# Substitutions in a nanobody against an actinomycete Rieske domain protein

The target was a Rieske domain-containing protein from Actinomycetes, and the sequence used may be just one domain of it. The binder was a 125-residue nanobody (VHH). Both chains are numbered sequentially, without an antibody numbering scheme.

Target sequence: MGAPGKRAGPNVDNDVPTHQEEPMTITIPDLAPRTSTTEELTWHDVCALEDLEVQWGEAARVAGRQVALFRVDAATVLAADQRDPHTGACVMARGILGSRGPAVTVASPLHKEVYDLGTGLCLNGDGPALPVHPVHVVEGRVLVGLAAA

Starting nanobody: QVQLQESGGGLVQPGGSLRLSCAASGFTLNNYLVGWFRQAPGKEREFVAASIFGSPFTNYADSVKGRFTISTDNAKNTVYLQMNSLNSGDTAVYYCAALRSVVARGTAAEPYDYWGQGTQVTVSS

Predicted structure:
């Protein structure tokens, strides 16, 4: 009596929980692989957190540079260059957000290159990295750290 | 061995001043969001001031603007809160906190990655 084949599965690639409990107990190792925290950065007040829609990207001009801001959940904003390093086009704010394990990713809208938004590394090849920028959210303001040009 | 340690609290008369210090050990504060929070007995913890360590960015609660100044000293890995024109409403335990810049956190007092143990400030005539 066969039973059960039901591997038909719910196709949940890189499943992100629909928020179960508070993430305040998250260990730092999952979210802290960057080693450049001592880099000389200039911090810019870019926008209100409420200007950003969850699970969307927005382009911003920050000190003459084009930056893509991604609000990945109620409290978390990540930043990268708006310029896709593979194509040179300033399109990254329109990229598709996703996940790979604990990593948040963005897929370029033009060529499907997938970048890790924590490290900038291209995950589906040896292509150039997408520059990423540290972010702080402070009292409803989104601040982006940029290295000198 | 990672910790934040506050100091500089005490008893002060209304109108007086204190400088709080928060020294980090076991890690460097550069580019961390650093902040001061306070909690009076029976009240919720509230935001006081924040800075990004090593930058000119500052942000203050309305109730302390013009009276308190946050600053940082890179060489000492220390953040300060200069509190002037103190009044009885400033009586509280003051906490230092630090949040890593790798992943942005929300605007609430929590969750910060690291918290100090607190230092008591008492303003009384």
């Amino acid at each position: 009596m066969g039973a059960p084949g039901k591997r038909a599965g719910p196709n949940v690639d890189n499943d992100v929980p629909t928020h179960q409990e508070e993430p305040m107990t998250i260990t730092i190792p999952d979210l802290a692989p960057r080693t450049s925290t001592t880099e000389e950065l200039t911090w810019h007040d870019v926008c209100a957190l409420e200007d950003l829609e969850v699970q969307w990207g927005e382009a911003a001009r920050v000190a003459g540079r084009q930056v893509a801001l991604f609000r990945v959940d109620a409290a978390t904003v990540l930043a990268a260059d708006q310029r896709d390093p593979h194509t040179g086009a300033c399109v990254m704010a329109r990229g598709i957000l996703g996940s790979r394990g604990p990593a948040v990713t963005v897929a370029s809208p033009l060529h499907k290159e997938v970048y890790d938004l924590g490290t900038g590394l291209c995950l589906n090849g040896d292509g150039p990295a997408l520059p990423v920028h540290p972010v702080h959210v402070v009292e409803g303001r989104v601040l982006v750290g940029l290295a000198a040009a | 061995q990672v910790q934040l340690q506050e100091s500089g609290g005490g008893l002060v008369q209304p109108g007086g001043s204190l400088r709080l210090s928060c020294a980090a050990s076991g890690f460097t504060l550069n580019n961390y969001l650093v902040g001061w929070f306070r909690q009076a007995p029976g009240k919720e913890r509230e935001f006081v001031a924040a800075s990004i360590f090593g930058s000119p960015f500052t942000n203050y609660a309305d109730s302390v603007k013009g009276r308190f100044t946050i600053s940082t000293d890179n060489a000492k890995n220390t953040v300060y809160l200069q509190m002037n024109s103190l009044n009885s409403g400033d009586t509280a335990v003051y906490y230092c906190a630090a949040l890593r810049s790798v992943v942005a956190r929300g605007t609430a007092a929590e969750p910060y990655d690291y918290w100090g143990q607190g230092t008591q400030v008492t303003v009384s005539s």

The starting site lay on the target's strand residues W43, H136, V138 and L143, bordered by loop residues T37 to E39 and E139. All structures and effects on binding were computed, and none was tested by experiment. Each design was built on the incumbent, the best design up to that point, and compared with it.

## 1. N30H/Y32R/V102T

In CDR1, N30 hydrogen-bonded to the backbone of target T37 and T38, while Y32 grazed target H136. V102 in CDR3 brushed target L78. With N30H/Y32R/V102T, predicted affinity fell, and the starting design remained the incumbent. The variant could not be placed reliably on the target, so no contacts were available to explain the loss.

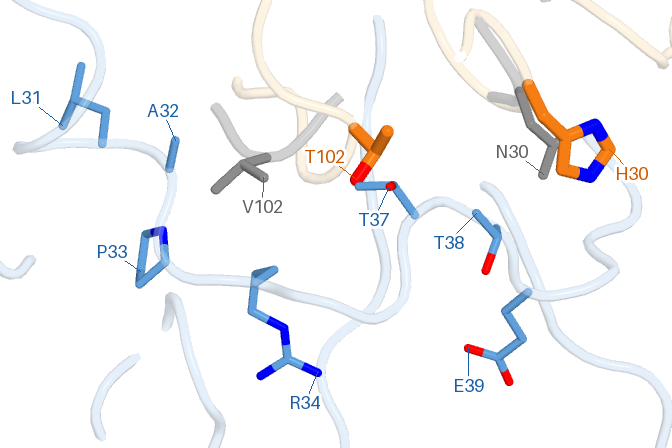
V102T and N30H are overlaid on the earlier pose near target R34, T37 and T38, with old side chains gray, new ones orange and target residues blue. Dashes in these pictures mark polar contacts in a single prediction; the text counts only contacts that most of the models share.

## 2. R105P

R105 in CDR3 only skimmed target L31 and A75. The R105P variant was expected to bind about as well as the incumbent, and was not kept. The pose moved and proline made no lasting contact, suggesting that arginine had contributed little in this arrangement.

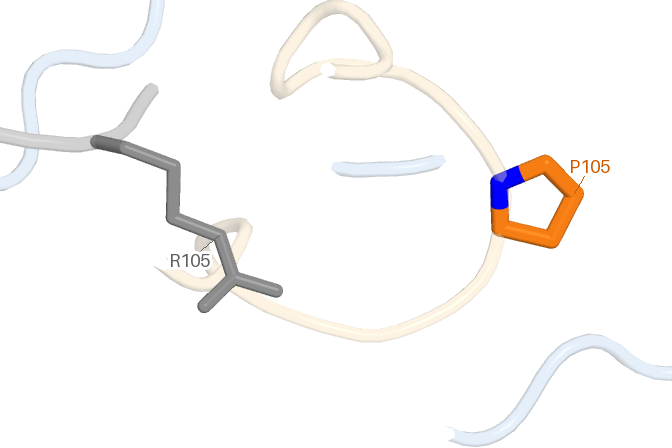
R105P is shown with no target residue close enough to draw.

## 3. N30R/Y114V

Binder N30 lay against target T38, bonded to that loop's backbone, and Y114 in CDR3 lightly touched target I28. For the N30R/Y114V variant, computed binding strength grew, making it the incumbent.

In a shifted pose, R30 still rested on T38 and formed a salt bridge with target E40. V114 had no consistent partner, and binder R100 left I28. A long cationic side chain plausibly suited this acidic loop, although neither substitution was tried alone.

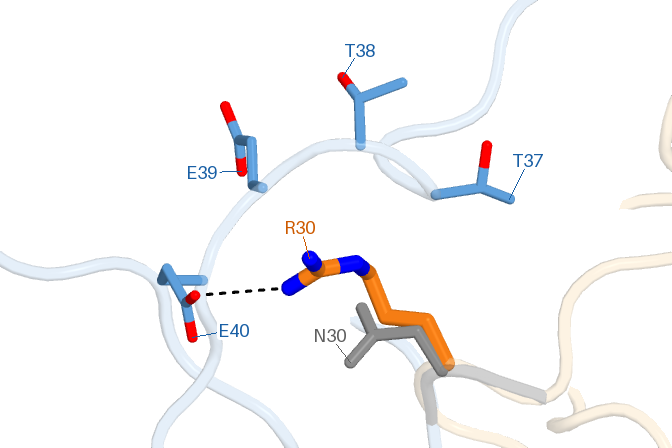
N30R is shown beside target T37, T38, E39 and E40.

## 4. S101G

S101 in CDR3 sat against target H136. Carrying S101G, the binder was impaired in predicted binding, and the incumbent stood. The pose changed, leaving G101 only faintly touching target P134, V135 and H136, while binder W115 met target A3. With CDR3 as it then was, the added flexibility apparently did not repay the lost packing.

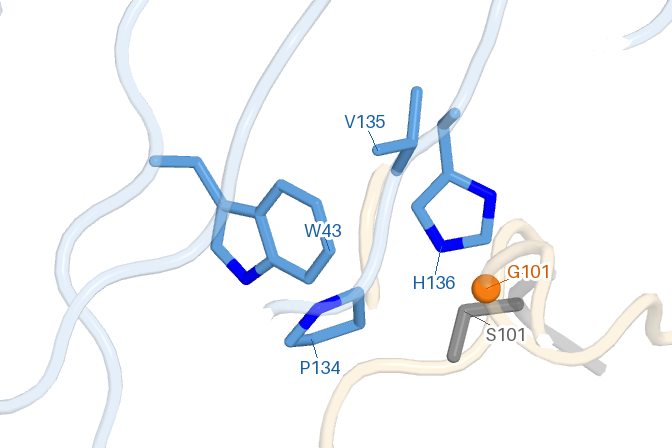
S101G is shown near target W43, P134, V135 and H136.

## 5. V102G/A104G/G106D

In CDR3, V102 packed against target L78 and shared a backbone hydrogen bond with target V135. A104 rested on target T35, which G106 grazed. With V102G/A104G/G106D, predicted affinity rose sharply, and all three substitutions were carried forward.

The binder repositioned. G102 kept the V135 bond, while G104 and D106 formed backbone-to-backbone bonds with target V77 and A75, respectively. D106 also lay against target L49, A75 and V137. Binder V103 moved from target P134 to L78, and binder Y32 reached target S36. The glycines probably let CDR3 approach closely enough to pair with the target's main chain, but the credit belonged to the group.

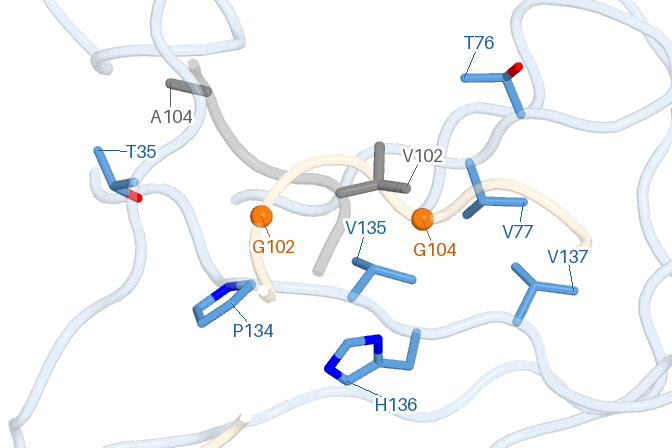
V102G and A104G are shown among target T35, V77, V135 and H136.

## 6. I52T/G102Y

I52 in CDR2 nestled against target W43, H136 and L143, and binder G102 was backbone-bonded to target V135. The I52T/G102Y variant was expected to bind far less tightly than the incumbent, and was dropped. No dependable pose emerged. Threonine may have covered the hydrophobic patch poorly, or tyrosine may have crowded the backbone pairing.

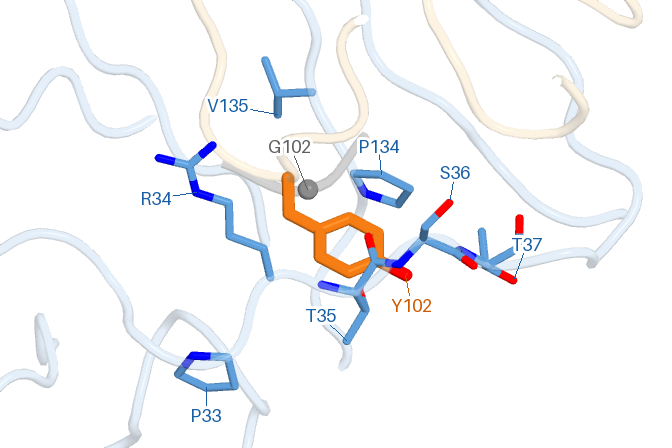
G102Y is overlaid on the earlier pose near target R34, T35, P134 and V135.

## 7. I52E/R100L

Binder I52 occupied the same patch, and R100 in CDR3 leaned on target R34. For the I52E/R100L variant, modeled binding strength shrank greatly, leaving the incumbent in place.

E52 retained the packing partners and added hydrogen bonds to target W43 and H136. L100 met target L31, and binder R30 packed against target E40. However, in the altered pose, binder N31 lost its hold on W43 and H136. That loss, and the cost of burying a carboxylate, may have outweighed the new bonds.

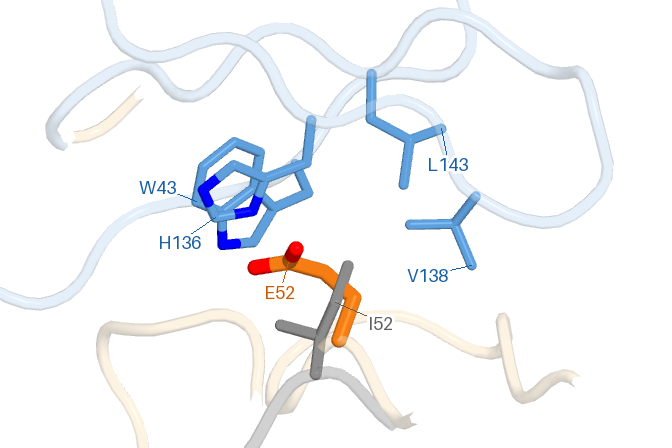
I52E is shown with target W43, H136, V138 and L143.

## 8. N59Q/R100F/E110R

N59 in CDR2 lay against target E139 and binder R100 against target R34, while E110 in CDR3 had no regular partner. Carrying N59Q/R100F/E110R, the binder was predicted to be weaker than the incumbent, and was set aside. Q59 stayed on E139, F100 merely brushed target H136, and R110 remained free. Losing the R34 contact may have mattered, but the contacts gave no clear explanation.

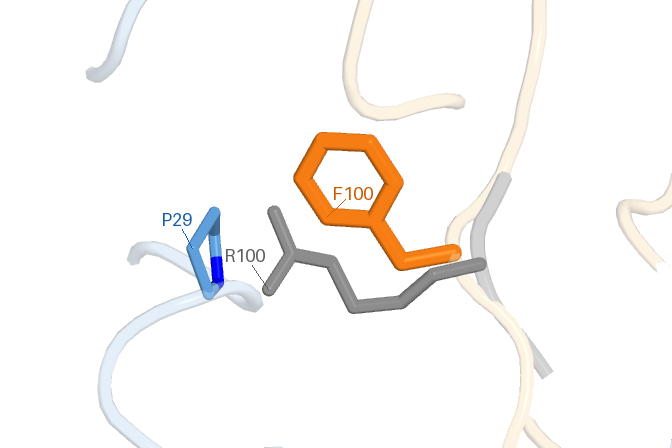
R100F is shown near target P29.

## 9. S101G

Binder S101, now next to G102 in the remodeled CDR3, packed against target W43 and H136. With S101G, predicted affinity rose, and this design became the incumbent.

G101 itself hardly touched target V135 and H136, but the binder resettled. Its T28 gained packing on target T38, I52 on target V138 and F57 on target W43. Binder N31 gave up its hydrogen bond to W43, and binder Y32 and F47 left target S36 and E139, respectively. CDR3 now paired differently, with G104 bonded to target A75 and D106 to target V137.

The same substitution had lowered predicted binding in design 4. Its value thus seemed to depend on the surrounding loop, whose other glycines may have allowed the extra freedom to improve the fit.

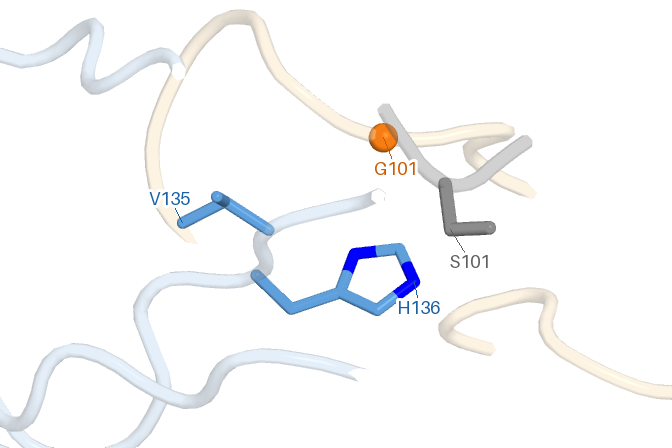
S101G is shown beside target V135 and H136.

## 10. Y32W

Y32 in CDR1 had only a glancing contact with target H136. The Y32W variant was expected to bind about as well as the incumbent, and was not adopted. The larger ring reached target I28, but as the pose moved, binder T28 left target T38 and binder L33 left target V138. Gains and losses seemingly canceled.

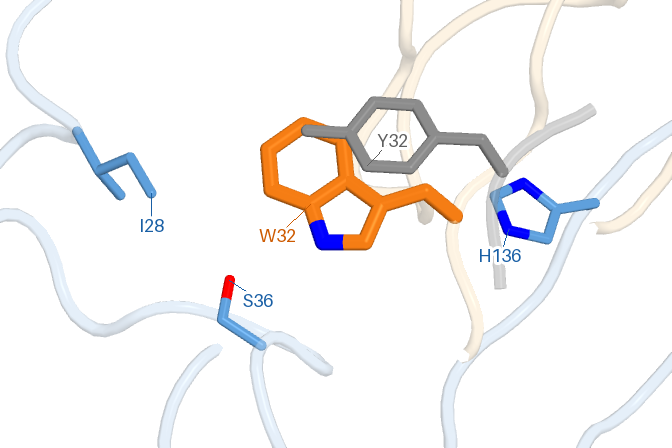
Y32W is shown with target I28, S36 and H136.

## 11. I52L/Y112L

Binder I52 now packed against target W43, H136, V138 and L143, whereas Y112 in CDR3 made no persistent contact. For the I52L/Y112L variant, computed binding strength shrank steeply, and the incumbent was retained. The model gave no trustworthy pose. Leucine preserves hydrophobicity, so the patch may have required isoleucine's shape, although Y112 could instead have been supporting the binder's own loop.

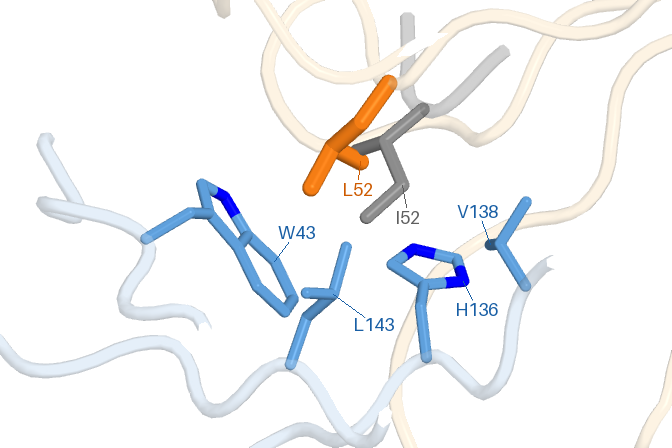
I52L is shown against target W43, H136, V138 and L143.

## 12. R105Y

Binder R105 hydrogen-bonded to the backbone of target A74 and packed against target V137, but sat near the like charge of target R71. Carrying R105Y, the binder was essentially unchanged in predicted binding, so arginine stayed. Tyrosine kept the A74 bond and V137 contact, removed the charge pairing and added packing on target L49, A74 and A75. As in design 2, the side chain here appeared to matter little.

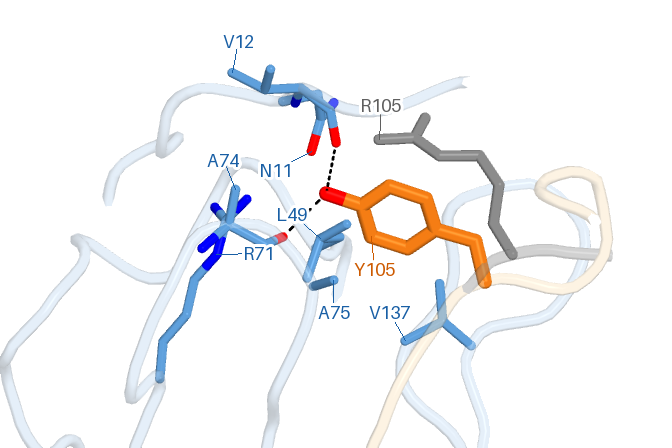
R105Y is shown among target L49, R71, A74, A75 and V137.

## 13. I52T/V103A

Binder I52 filled the patch around target W43, while V103 in CDR3 lightly contacted target I28, A75 and T76. With I52T/V103A, predicted affinity fell heavily, and the variant was discarded. It had no reliable pose. Every replacement of I52 had accompanied a large loss, which pointed toward that position, though each came with a second substitution.

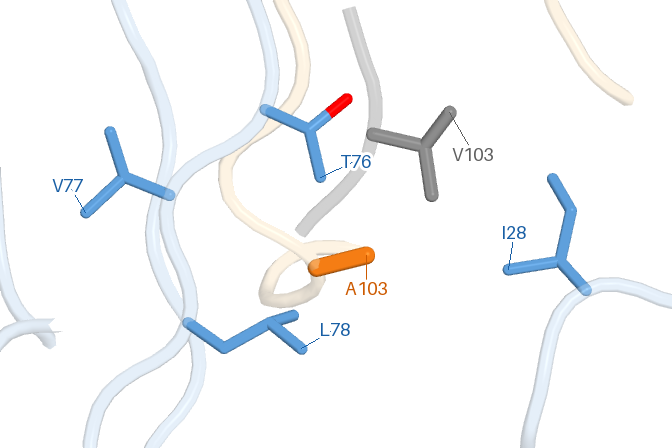
V103A is overlaid on the earlier pose near target I28, T76, V77 and L78.

## 14. R30N/G104A/D106G

These substitutions restored starting residues. Binder R30 bonded to the backbone of target T38 and formed the salt bridge with target E40. Binder G104 paired with the backbone of target A75, while D106 bonded to the backbone of target V137 and E139 and lay on target V138. The R30N/G104A/D106G variant was expected to bind much less tightly than the incumbent, and was not kept.

In a displaced pose, N30 only grazed target T37, A104 rested on target L78 and V104, and G106 lost steady contact. Binder F57 moved from target W43 to V138, which binder I52 left. Losing polar anchors in CDR1 and CDR3 together probably explained the drop.

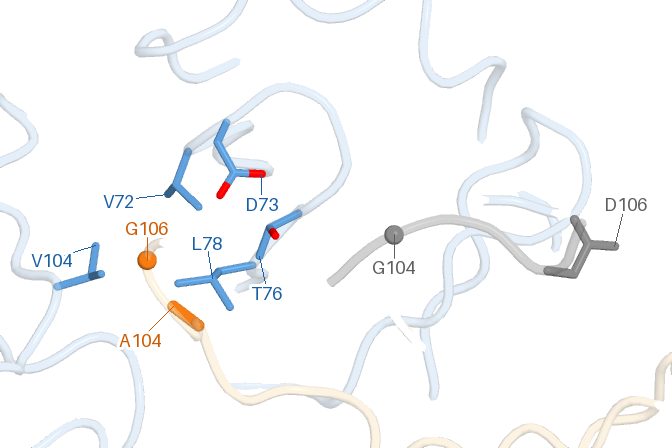
G104A and D106G are shown near target D73, T76, L78 and V104.

## 15. N59Y/V103N

Binder N59 rested on target E139, and binder V103 skimmed target I28, A75 and T76. For the N59Y/V103N variant, predicted binding strength shrank substantially, and the incumbent held.

Y59 covered target V138 and E139, while N103 made only faint contacts with target T76 to L78 and V135. The pose shifted: binder G104 bonded to target V77 and N31 regained its bond to target W43, but binder T28 and I52 lost target T38 and V138, respectively. Either substitution may have unsettled the overall fit.

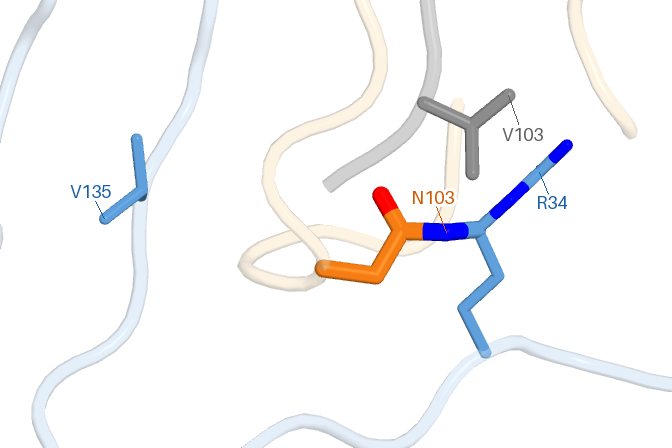
V103N is shown near target R34 and V135.

## 16. S55G/D106R

S55 in CDR2 brushed target W43, and binder D106 ran along target V137 to E139. Carrying S55G/D106R, the binder was severely impaired in predicted binding, and was rejected. No credible pose was found. A longer, oppositely charged residue at 106 may have broken the backbone bonding, though a looser CDR2 could also have contributed.

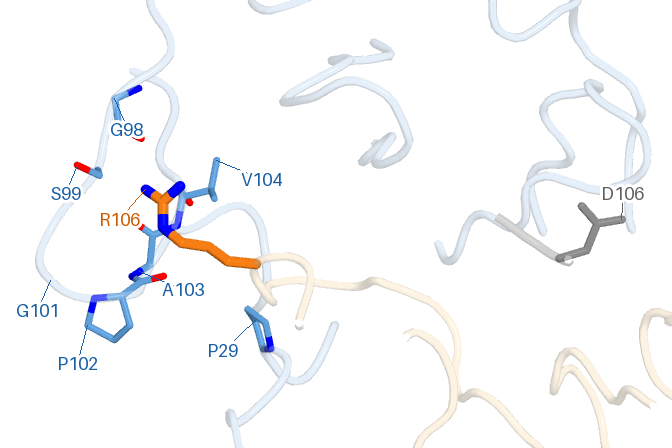
D106R is overlaid on the earlier pose near target P29, S99, P102 and V104.

## The resulting nanobody

Design 9 was the best overall, carrying N30R/S101G/V102G/A104G/G106D/Y114V. It was predicted to bind far better than the start, with a confidently modeled interface.

Final nanobody: QVQLQESGGGLVQPGGSLRLSCAASGFTLRNYLVGWFRQAPGKEREFVAASIFGSPFTNYADSVKGRFTISTDNAKNTVYLQMNSLNSGDTAVYYCAALRGGVGRDTAAEPYDVWGQGTQVTVSS

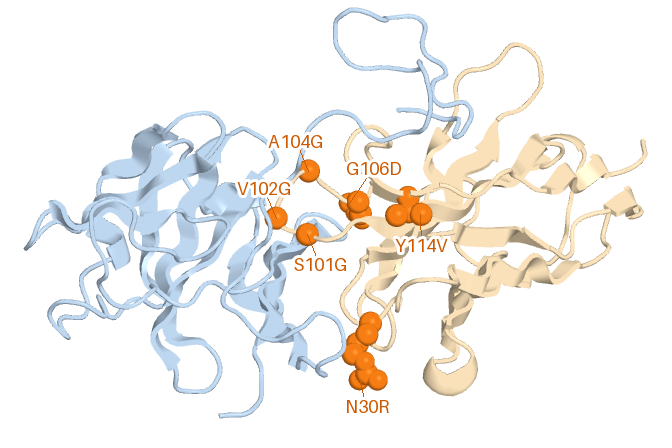
The final complex is shown with the target pale blue, the binder pale orange and side chains differing from the start as orange spheres.

## What this target wants from a binder

The predictions favored hydrophobic cover over the target's W43, H136, V138 and L143, supplied by binder L33, I52 and F57. Isoleucine was the safest choice at 52, since designs with threonine, glutamate or leucine there all fared much worse. At the target's T37 to E40 loop, they favored binder N31 bonding to the backbone and a long positive side chain at 30 reaching E40.

In CDR3, the models favored main-chain pairing: binder G102 with target V135, G104 with target A75, and D106 with target V137, aided by a bond to the E139 backbone. Glycine at 101 helped only in the remodeled loop. The aromatic swaps at binder positions 32 and 105 were tolerated without gain.

The predictions argued against adding bulk at binder 102 or 104, replacing D106 with glycine or arginine, and making V103 smaller or polar. Those warnings, like the one for I52, came from combined substitutions, so each position's share remained uncertain.